The target is a bacterial nucleotidyltransferase domain-containing protein.

Target sequence: MPVRSLTSAVLRWPAREEVLACARRWARALGRRDPVVEEVWCVGSCARGDWGVGSDLDVVVIVGQAPPSPVERRARYEPEGVPVPADLWVYTREEWERLARRSPHVTRRWEAEKLDLLSEGASPTPGRD

Starting minibinder sequence: PPEKELSLDEVKALLERMYAVAHSDPAEANRILWEIRRARLERPVRREFLRRFREIIEKLEAQ

Structure prediction before any mutation:
């Protein structure tokens, strides 16, 4: 069951659109500095539009190659400049494909709901932030 | 200056203060919330923050 979004008359939380803009800025900077990065997605409640007070961001990074250590992967790919807490999942392309064979419900769900943080589907125009 | 790291005890103390002033000084409550959500939190601390924060929202909504 996904976590329900909350509202509050007193406490403020960044809007979904602000968080996505920050996440896209970070993801595009990551892609520019690290050529093995193939895809960066938002998944989970933010991707579905179920956003409220206390919501966090779920980020998936797909790379061509990565160190085997989860600690090193987190250090290399942890989201920065995002104004809410973020969770991170890093897979190589091969690991993602293996996961798709072992646990297709997981990969199908994320593939269906994902939002691309690197591009919008058309060829990206070179630009600087 | 980079993100400040917060321990679990620091997060707990900030949340108690935030709740205590939520109605009397909402600007201070929200400044405290901003400080926590921008902090560097180890994953277990982040999970505990979100759990406690949800409880606080529920208490405030019931008042």
């Amino acid at each position: 069951m996904p976590v329900r979004s909350l509202t509050s008359a007193v406490l403020r939380w960044p809007a979904r659109e602000e968080v996505l803009a920050c996440a896209r800025r970070w993801a595009r900077a990551l892609g520019r500095r690290d050529p093995v990065v193939e895809e960066v997605w938002c998944v989970g409640s933010c991707a579905r539009g179920d956003w409220g007070v206390g919501s966090d961001l779920d980020v998936v990074v797909i790379v061509g190659q990565a160190p085997p250590s989860p600690v090193e992967r987190r250090a290399r790919y942890e989201p920065e400049g995002v104004p809410v807490p973020a969770d991170l999942w890093v897979y190589t392309r091969e690991e993602w494909e293996r996961l798709a064979r072992r646990s297709p419900h997981v990969t199908r769900r994320w593939e269906a709901e994902k939002l691309d943080l690197l591009s919008e589907g058309a060829s990206p125009t070179p630009g600087r932030d | 200056p980079p993100e400040k790291e917060l321990s679990l005890d620091e997060v707990k103390a900030l949340l108690e203060r935030m709740y205590a002033v939520a109605h009397s000084d909402p600007a201070e409550a929200n400044r405290i919330l901003w400080e926590i959500r921008r902090a560097r939190l180890e994953r277990p601390v982040r999970r505990e923050f979100l759990r406690r924060f949800r409880e606080i929202i529920e208490k405030l909504e019931a008042q």

All structures and binding outcomes here are a computer model's predictions about the interface, not measurements.

## Mutant 1

The binder takes Met18 to Arg, Ala22 to Ile, Ile57 to Arg and Leu60 to Met. Met18, Ile57 and Leu60 surround target Leu11, Ile57 also meets target Leu6 and Val53, and Ala22 grazes target Val10. Modeling suggests that the binder loses much of its affinity. No reliable pose emerges; charges in a hydrophobic cluster may be responsible, though no replacement is isolated.

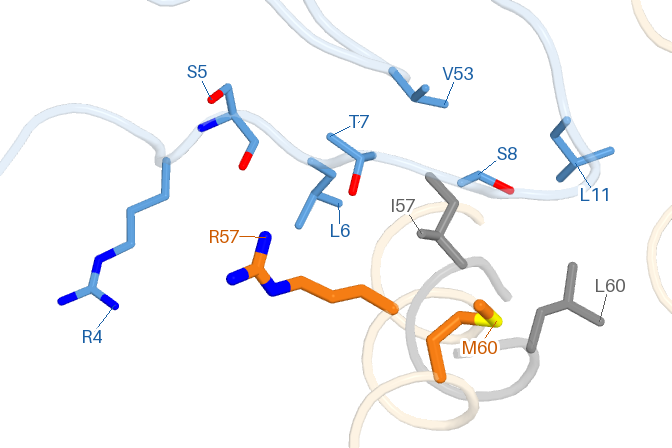
Ile57 to Arg and Leu60 to Met, overlaid on the earlier pose near target Leu6, Leu11 and Val53, with old side chains gray, new ones orange and target residues blue. Throughout, dashed lines are the polar contacts of just the one model drawn; the text goes by what most predictions agree on, which may be fewer bonds.

## Mutant 2

Binder Arg37, which lies against target Trp13 and Pro14 and hydrogen-bonds to the backbone of target Pro83, goes to Tyr. The change sharply decreases predicted affinity. Placement becomes uncertain, perhaps because a rigid ring cannot reproduce that hydrogen bond.

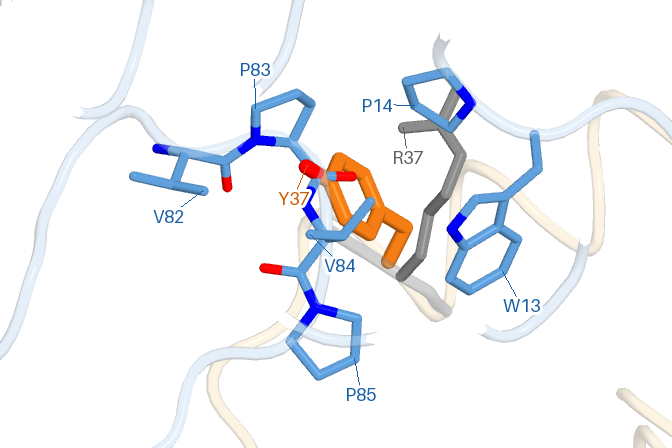
Arg37 to Tyr, overlaid on the earlier pose near target Trp13, Pro14 and Pro83.

## Mutant 3

Arg37 to Lys alters the same binder residue while keeping its charge. Computed for this replacement: far weaker binding. There is no dependable pose, suggesting that arginine's reach and guanidinium group matter beyond charge.

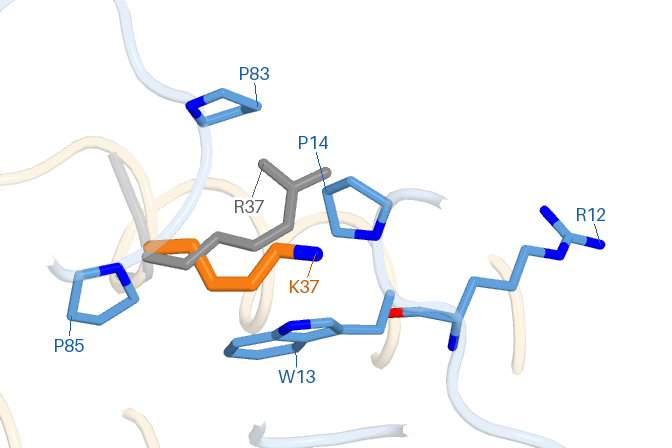
Arg37 to Lys, overlaid on the earlier pose near target Trp13 and Pro83.

## Mutant 4

Binder Arg38, which has no lasting target contact, goes to Ile. Modeling suggests a large loss of affinity. The binder cannot be placed reliably, and the starting contacts do not explain why.

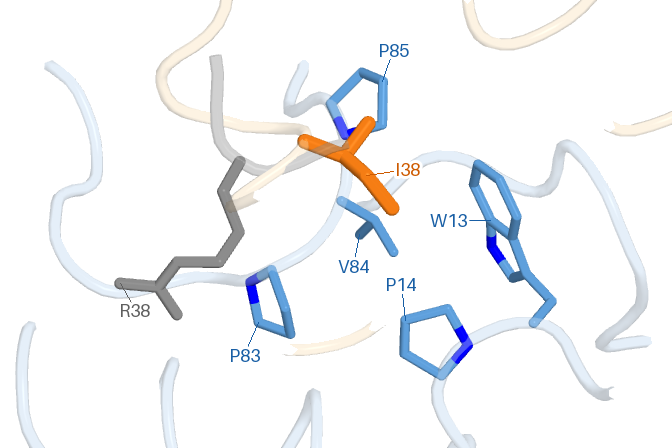
Arg38 to Ile, with target Pro83, Val84 and Pro85.

## Mutant 5

The binder takes Asn30 to Ile, Leu33 to Tyr, Arg46 to Val and Leu50 to Asn. Asn30 hydrogen-bonds to the backbone of target Val10 and Arg12, Leu33 touches target Trp13, Arg46 pairs with target Asp87, and Leu50 meets target Gly54. Together the changes greatly decrease predicted affinity. No clear pose remains; losing the polar anchors is one possible cause.

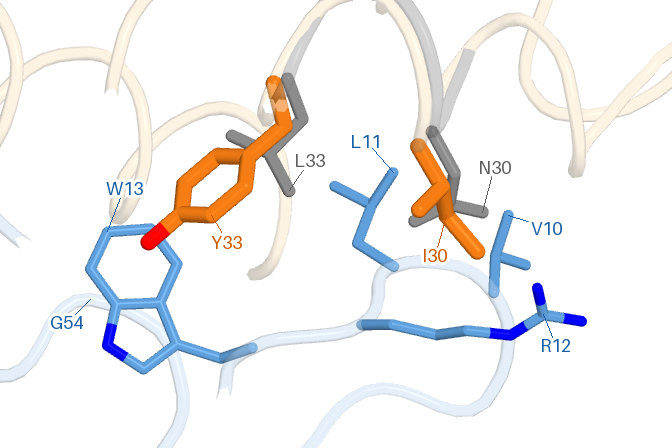
Asn30 to Ile and Leu33 to Tyr, overlaid on the earlier pose near target Val10, Arg12 and Trp13.

## Mutant 6

Binder His23, which only brushes target Val10, goes to Ser. Computed for this replacement: much weaker binding. The pose is unresolved, which so faint a contact does not explain. The start remains the best design so far.

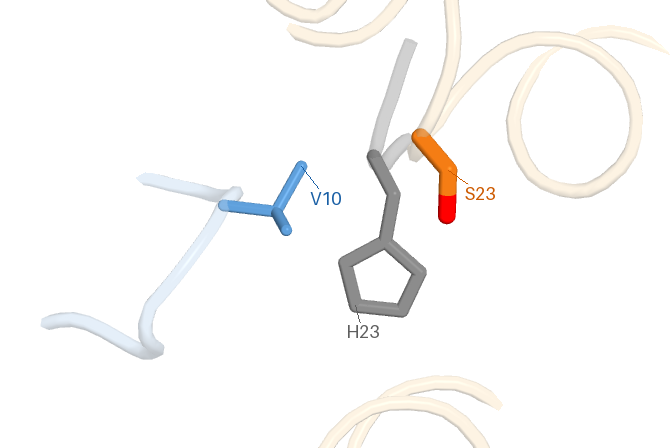
His23 to Ser, with target Val10.

## Mutant 7

Glu3 to Arg reverses a charge in a binder loop, at a position with no persistent target contact. Modeling suggests that the binder gains affinity. Arg3 forms a salt bridge with target Glu78, the likely reason, and binder Arg38 now touches target Pro83. Arg3 is carried forward.

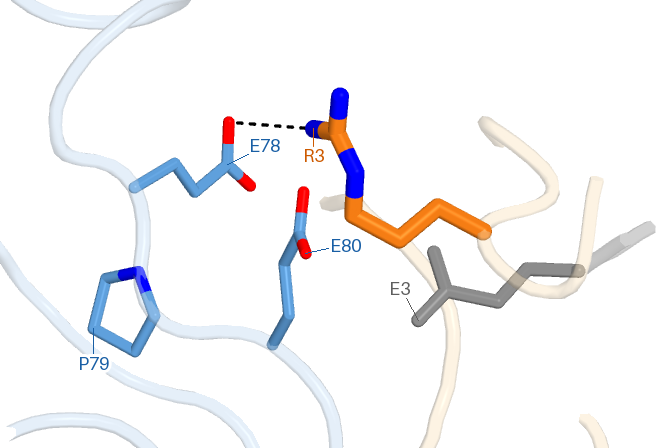
Glu3 to Arg, with target Glu78, Pro79 and Glu80.

## Mutant 8

Binder Arg38, now resting on target Pro83, goes to Thr. The change increases predicted affinity and is kept. Thr38 retains that contact. A small polar residue may suit this spot better than arginine or isoleucine, although isoleucine was tested without Arg3.

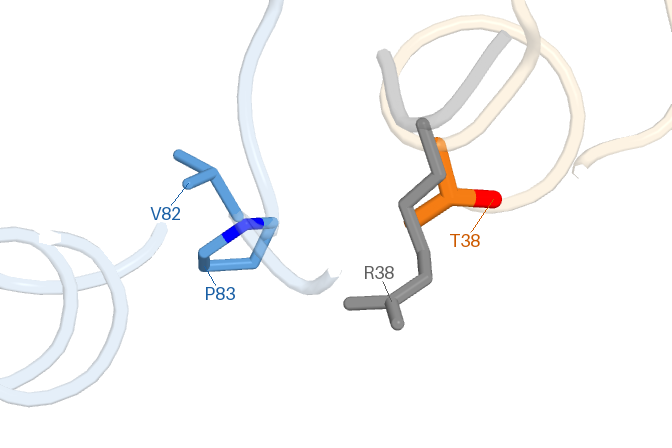
Arg38 to Thr, with target Val82 and Pro83.

## Mutant 9

The binder takes Arg3 to Pro, Arg37 to Met, Glu42 to Ser and Arg46 to Met. Arg3 pairs with target Glu78, Glu42 with target Arg74, and Arg46 with target Asp56 and Asp87, while Arg37 bonds to the target backbone. Computed for this set: far weaker binding than the best design so far. Those polar links vanish, probably outweighing a new salt bridge from binder Arg54 to target Asp56.

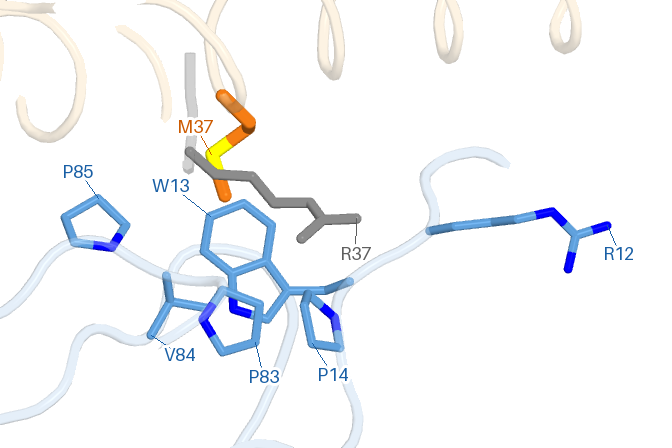
Arg37 to Met, with target Trp13, Pro83, Val84 and Pro85.

## Mutant 10

Binder Arg46, which lies on target Pro85 and pairs with target Asp56 and Asp87, goes to Phe. Modeling suggests that the binder loses affinity. Phe46 touches target Asp56 and Pro85 without salt bridges; a rigid nonpolar ring may fit this acidic patch poorly.

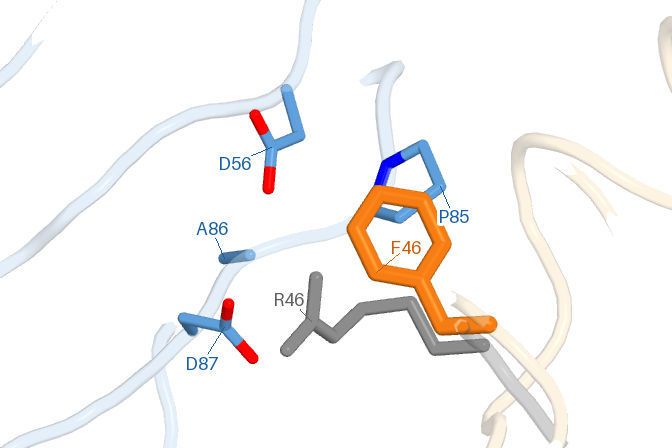
Arg46 to Phe, with target Asp56, Pro85 and Asp87.

## Mutant 11

Ile57 to Val trims a residue in the binder's third helix that touches target Leu6 and Val53. The change increases predicted affinity and is carried forward. Val57 keeps only target Leu6, while binder Arg46 trades target Asp56 for a backbone hydrogen bond to target Ala86. The smaller side chain may let the helix settle better.

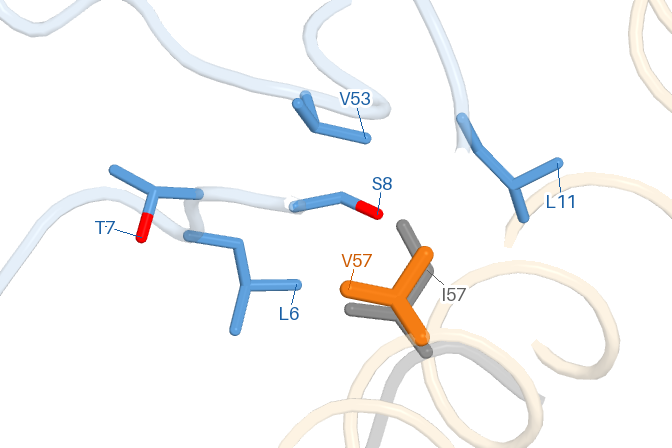
Ile57 to Val, with target Leu6 and Val53.

## Mutant 12

The binder takes Trp34 to Ala, Arg40 to Lys, Arg46 to Met and Glu58 to Arg. Trp34 has no stable contact, and Glu58 grazes target Leu6. Arg40 and Arg46 pair with target Glu78 and Asp87 respectively, and both lie near target Arg74. Computed for this set: tighter binding, making it the best design so far.

Met46 rests on target Pro85 and Asp87, Arg58 meets target Leu6, and Ala34 and Lys40 make no lasting contact. Less repulsion from target Arg74 may outweigh the lost salt bridges, but no single replacement can be credited.

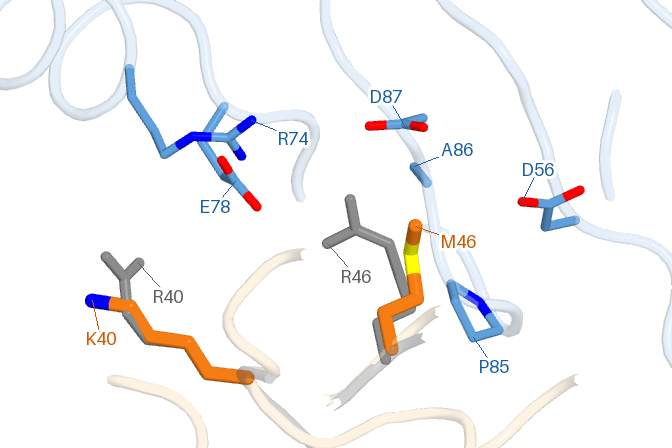
Arg46 to Met and Arg40 to Lys, with target Arg74, Glu78, Pro85 and Asp87.

## Mutant 13

Binder Arg58, lying against target Leu6, returns to Glu. Modeling suggests that the binder roughly retains its affinity. Glu58 only skims that leucine, so the preceding gain probably comes from the other replacements. Arg58 stays.

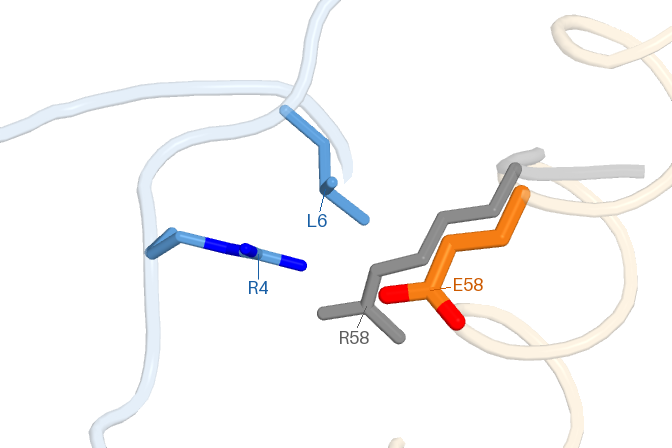
Arg58 to Glu, with target Arg4 and Leu6.

## Mutant 14

Binder Phe53, nestled among target Leu11, Trp13, Val53 and Gly54, goes to Gln. The change greatly decreases predicted affinity. Gln53 merely brushes target Val53 and Gly54, probably leaving this hydrophobic patch unfilled.

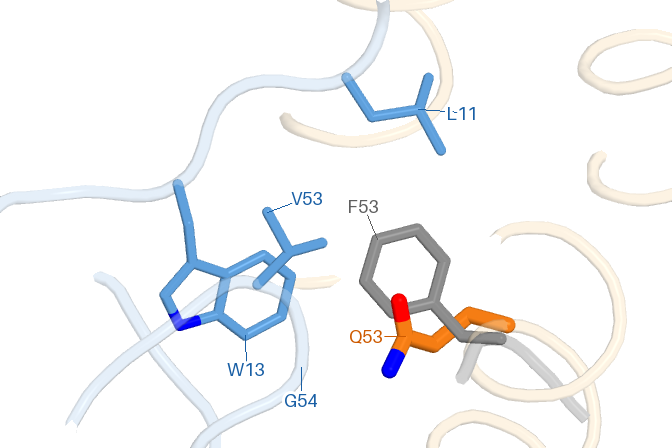
Phe53 to Gln, with target Leu11, Trp13, Val53 and Gly54.

## Mutant 15

Binder Arg54, which touches target Leu6 and hydrogen-bonds to the backbone of target Gly54, goes to Asn. Computed for this replacement: essentially unaltered binding. Asn54 keeps the leucine contact, and a new salt bridge from binder Arg47 to target Asp87 may offset the lost bond. Arg54 stays.

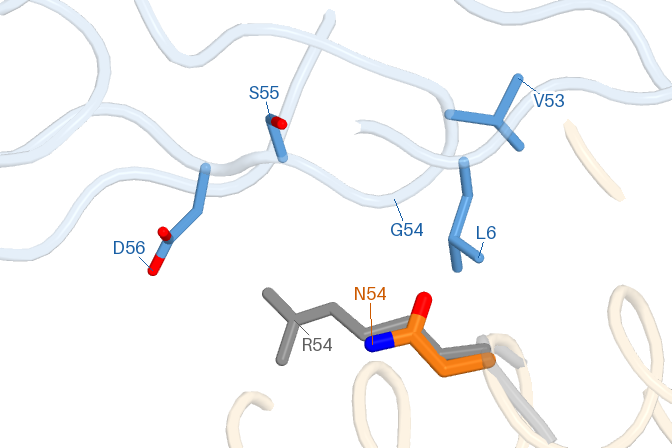
Arg54 to Asn, with target Leu6 and Gly54.

## Mutant 16

The binder takes Ala29 to Ile, Arg43 to Lys, Phe49 to Tyr and Arg54 to Tyr. Ala29 grazes target Leu11, Arg43 pairs with target Asp87 and touches target Trp89, Phe49 meets target Trp13 and Pro85, and Arg54 meets target Leu6 and Gly54. Modeling suggests a large loss of affinity. No trustworthy pose results; crowding or a weakened salt bridge could contribute.

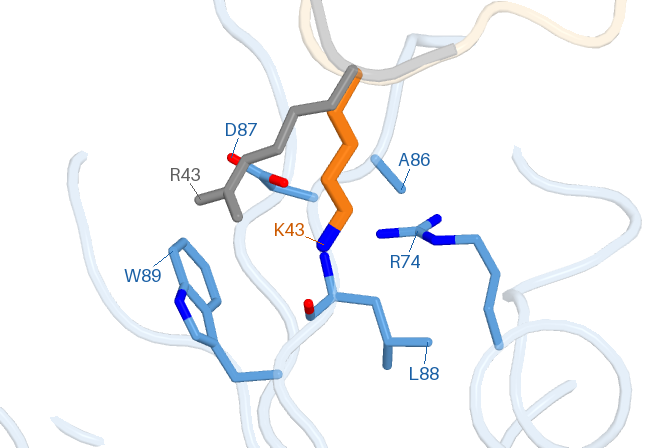
Arg43 to Lys, overlaid on the earlier pose near target Asp87 and Trp89.

## Mutant 17

Binder Leu33, which sits against target Trp13, goes to Tyr, this time alone. The change sharply decreases predicted affinity. Tyr33 reaches target Leu11 and hydrogen-bonds to the backbone of target Arg12 and Trp13, so its own contacts do not explain the loss. Its bulk may disturb binder Asn30, which loses its packing against target Arg12.

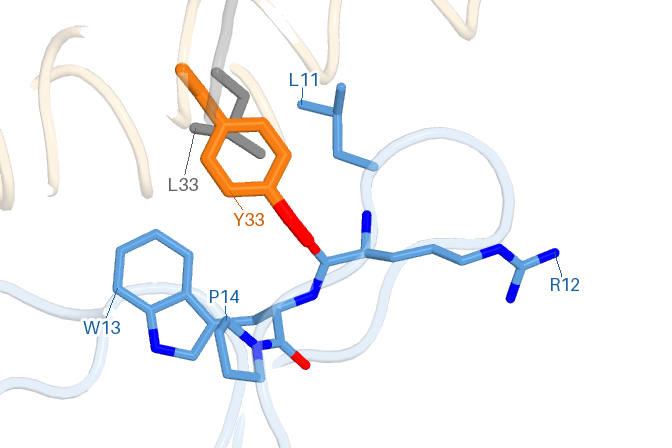
Leu33 to Tyr, with target Leu11, Arg12 and Trp13.

## Mutant 18

The binder takes Lys12 to Asp, Arg37 to Ile, Glu42 to Ser and Met46 to Arg. Lys12 and Glu42 have no persistent contact here, Arg37 bonds to the backbone of target Pro83, and Met46 touches target Pro85 and Asp87. Computed for this set: far weaker binding. Arg46 pairs with target Asp56, but Ile37 cannot make the backbone bond. That loss fits the other results at position 37, though it is not isolated here.

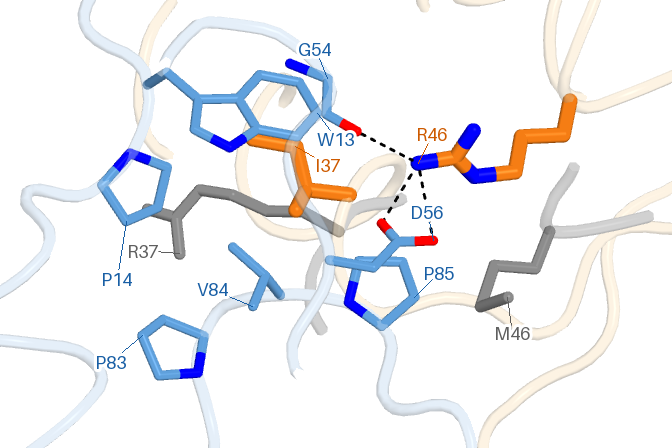
Arg37 to Ile and Met46 to Arg, with target Trp13, Asp56 and Pro83.

## The best design

Mutant 12 is the best overall, with far stronger predicted binding than the start. It carries the new residues Arg3, Ala34, Thr38, Lys40, Met46, Val57 and Arg58.

Final sequence: PPRKELSLDEVKALLERMYAVAHSDPAEANRILAEIRTAKLERPVMREFLRRFREIVRKLEAQ

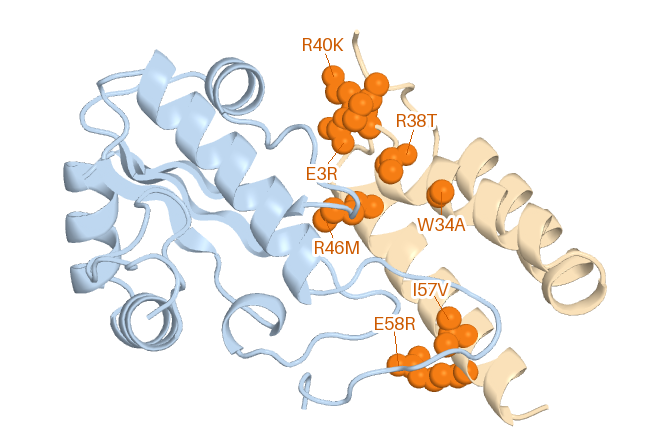
The final complex, with the target pale blue, the binder pale orange and side chains that differ from the start as orange spheres.

## What the predictions favor

The predictions favor a hydrophobic binder face over target Leu11 and Trp13, with aromatic Phe53 and compact Leu33, supported by Met18, Phe49, Leu50 and Leu60. Beside it they favor Arg37, which reaches the backbone of target Pro83. Binder Asn30 bonds to the target backbone and Arg43 pairs with target Asp87, though neither is tested alone.

Around that core, the binder does better in the model with Arg3 facing target Glu78, small polar Thr38 at target Pro83, and Val57 at target Leu6. Flexible Met is accommodated at binder position 46, where less positive charge near target Arg74 may help. Positions 54 and 58 tolerate the polar alternatives tried.

The predictions argue against replacing binder Arg37, even with Lys, and against Gln at 53, Tyr at 33 and Phe at 46. They also disfavor Ile at 38 and Ser at 23, for reasons the contacts leave open.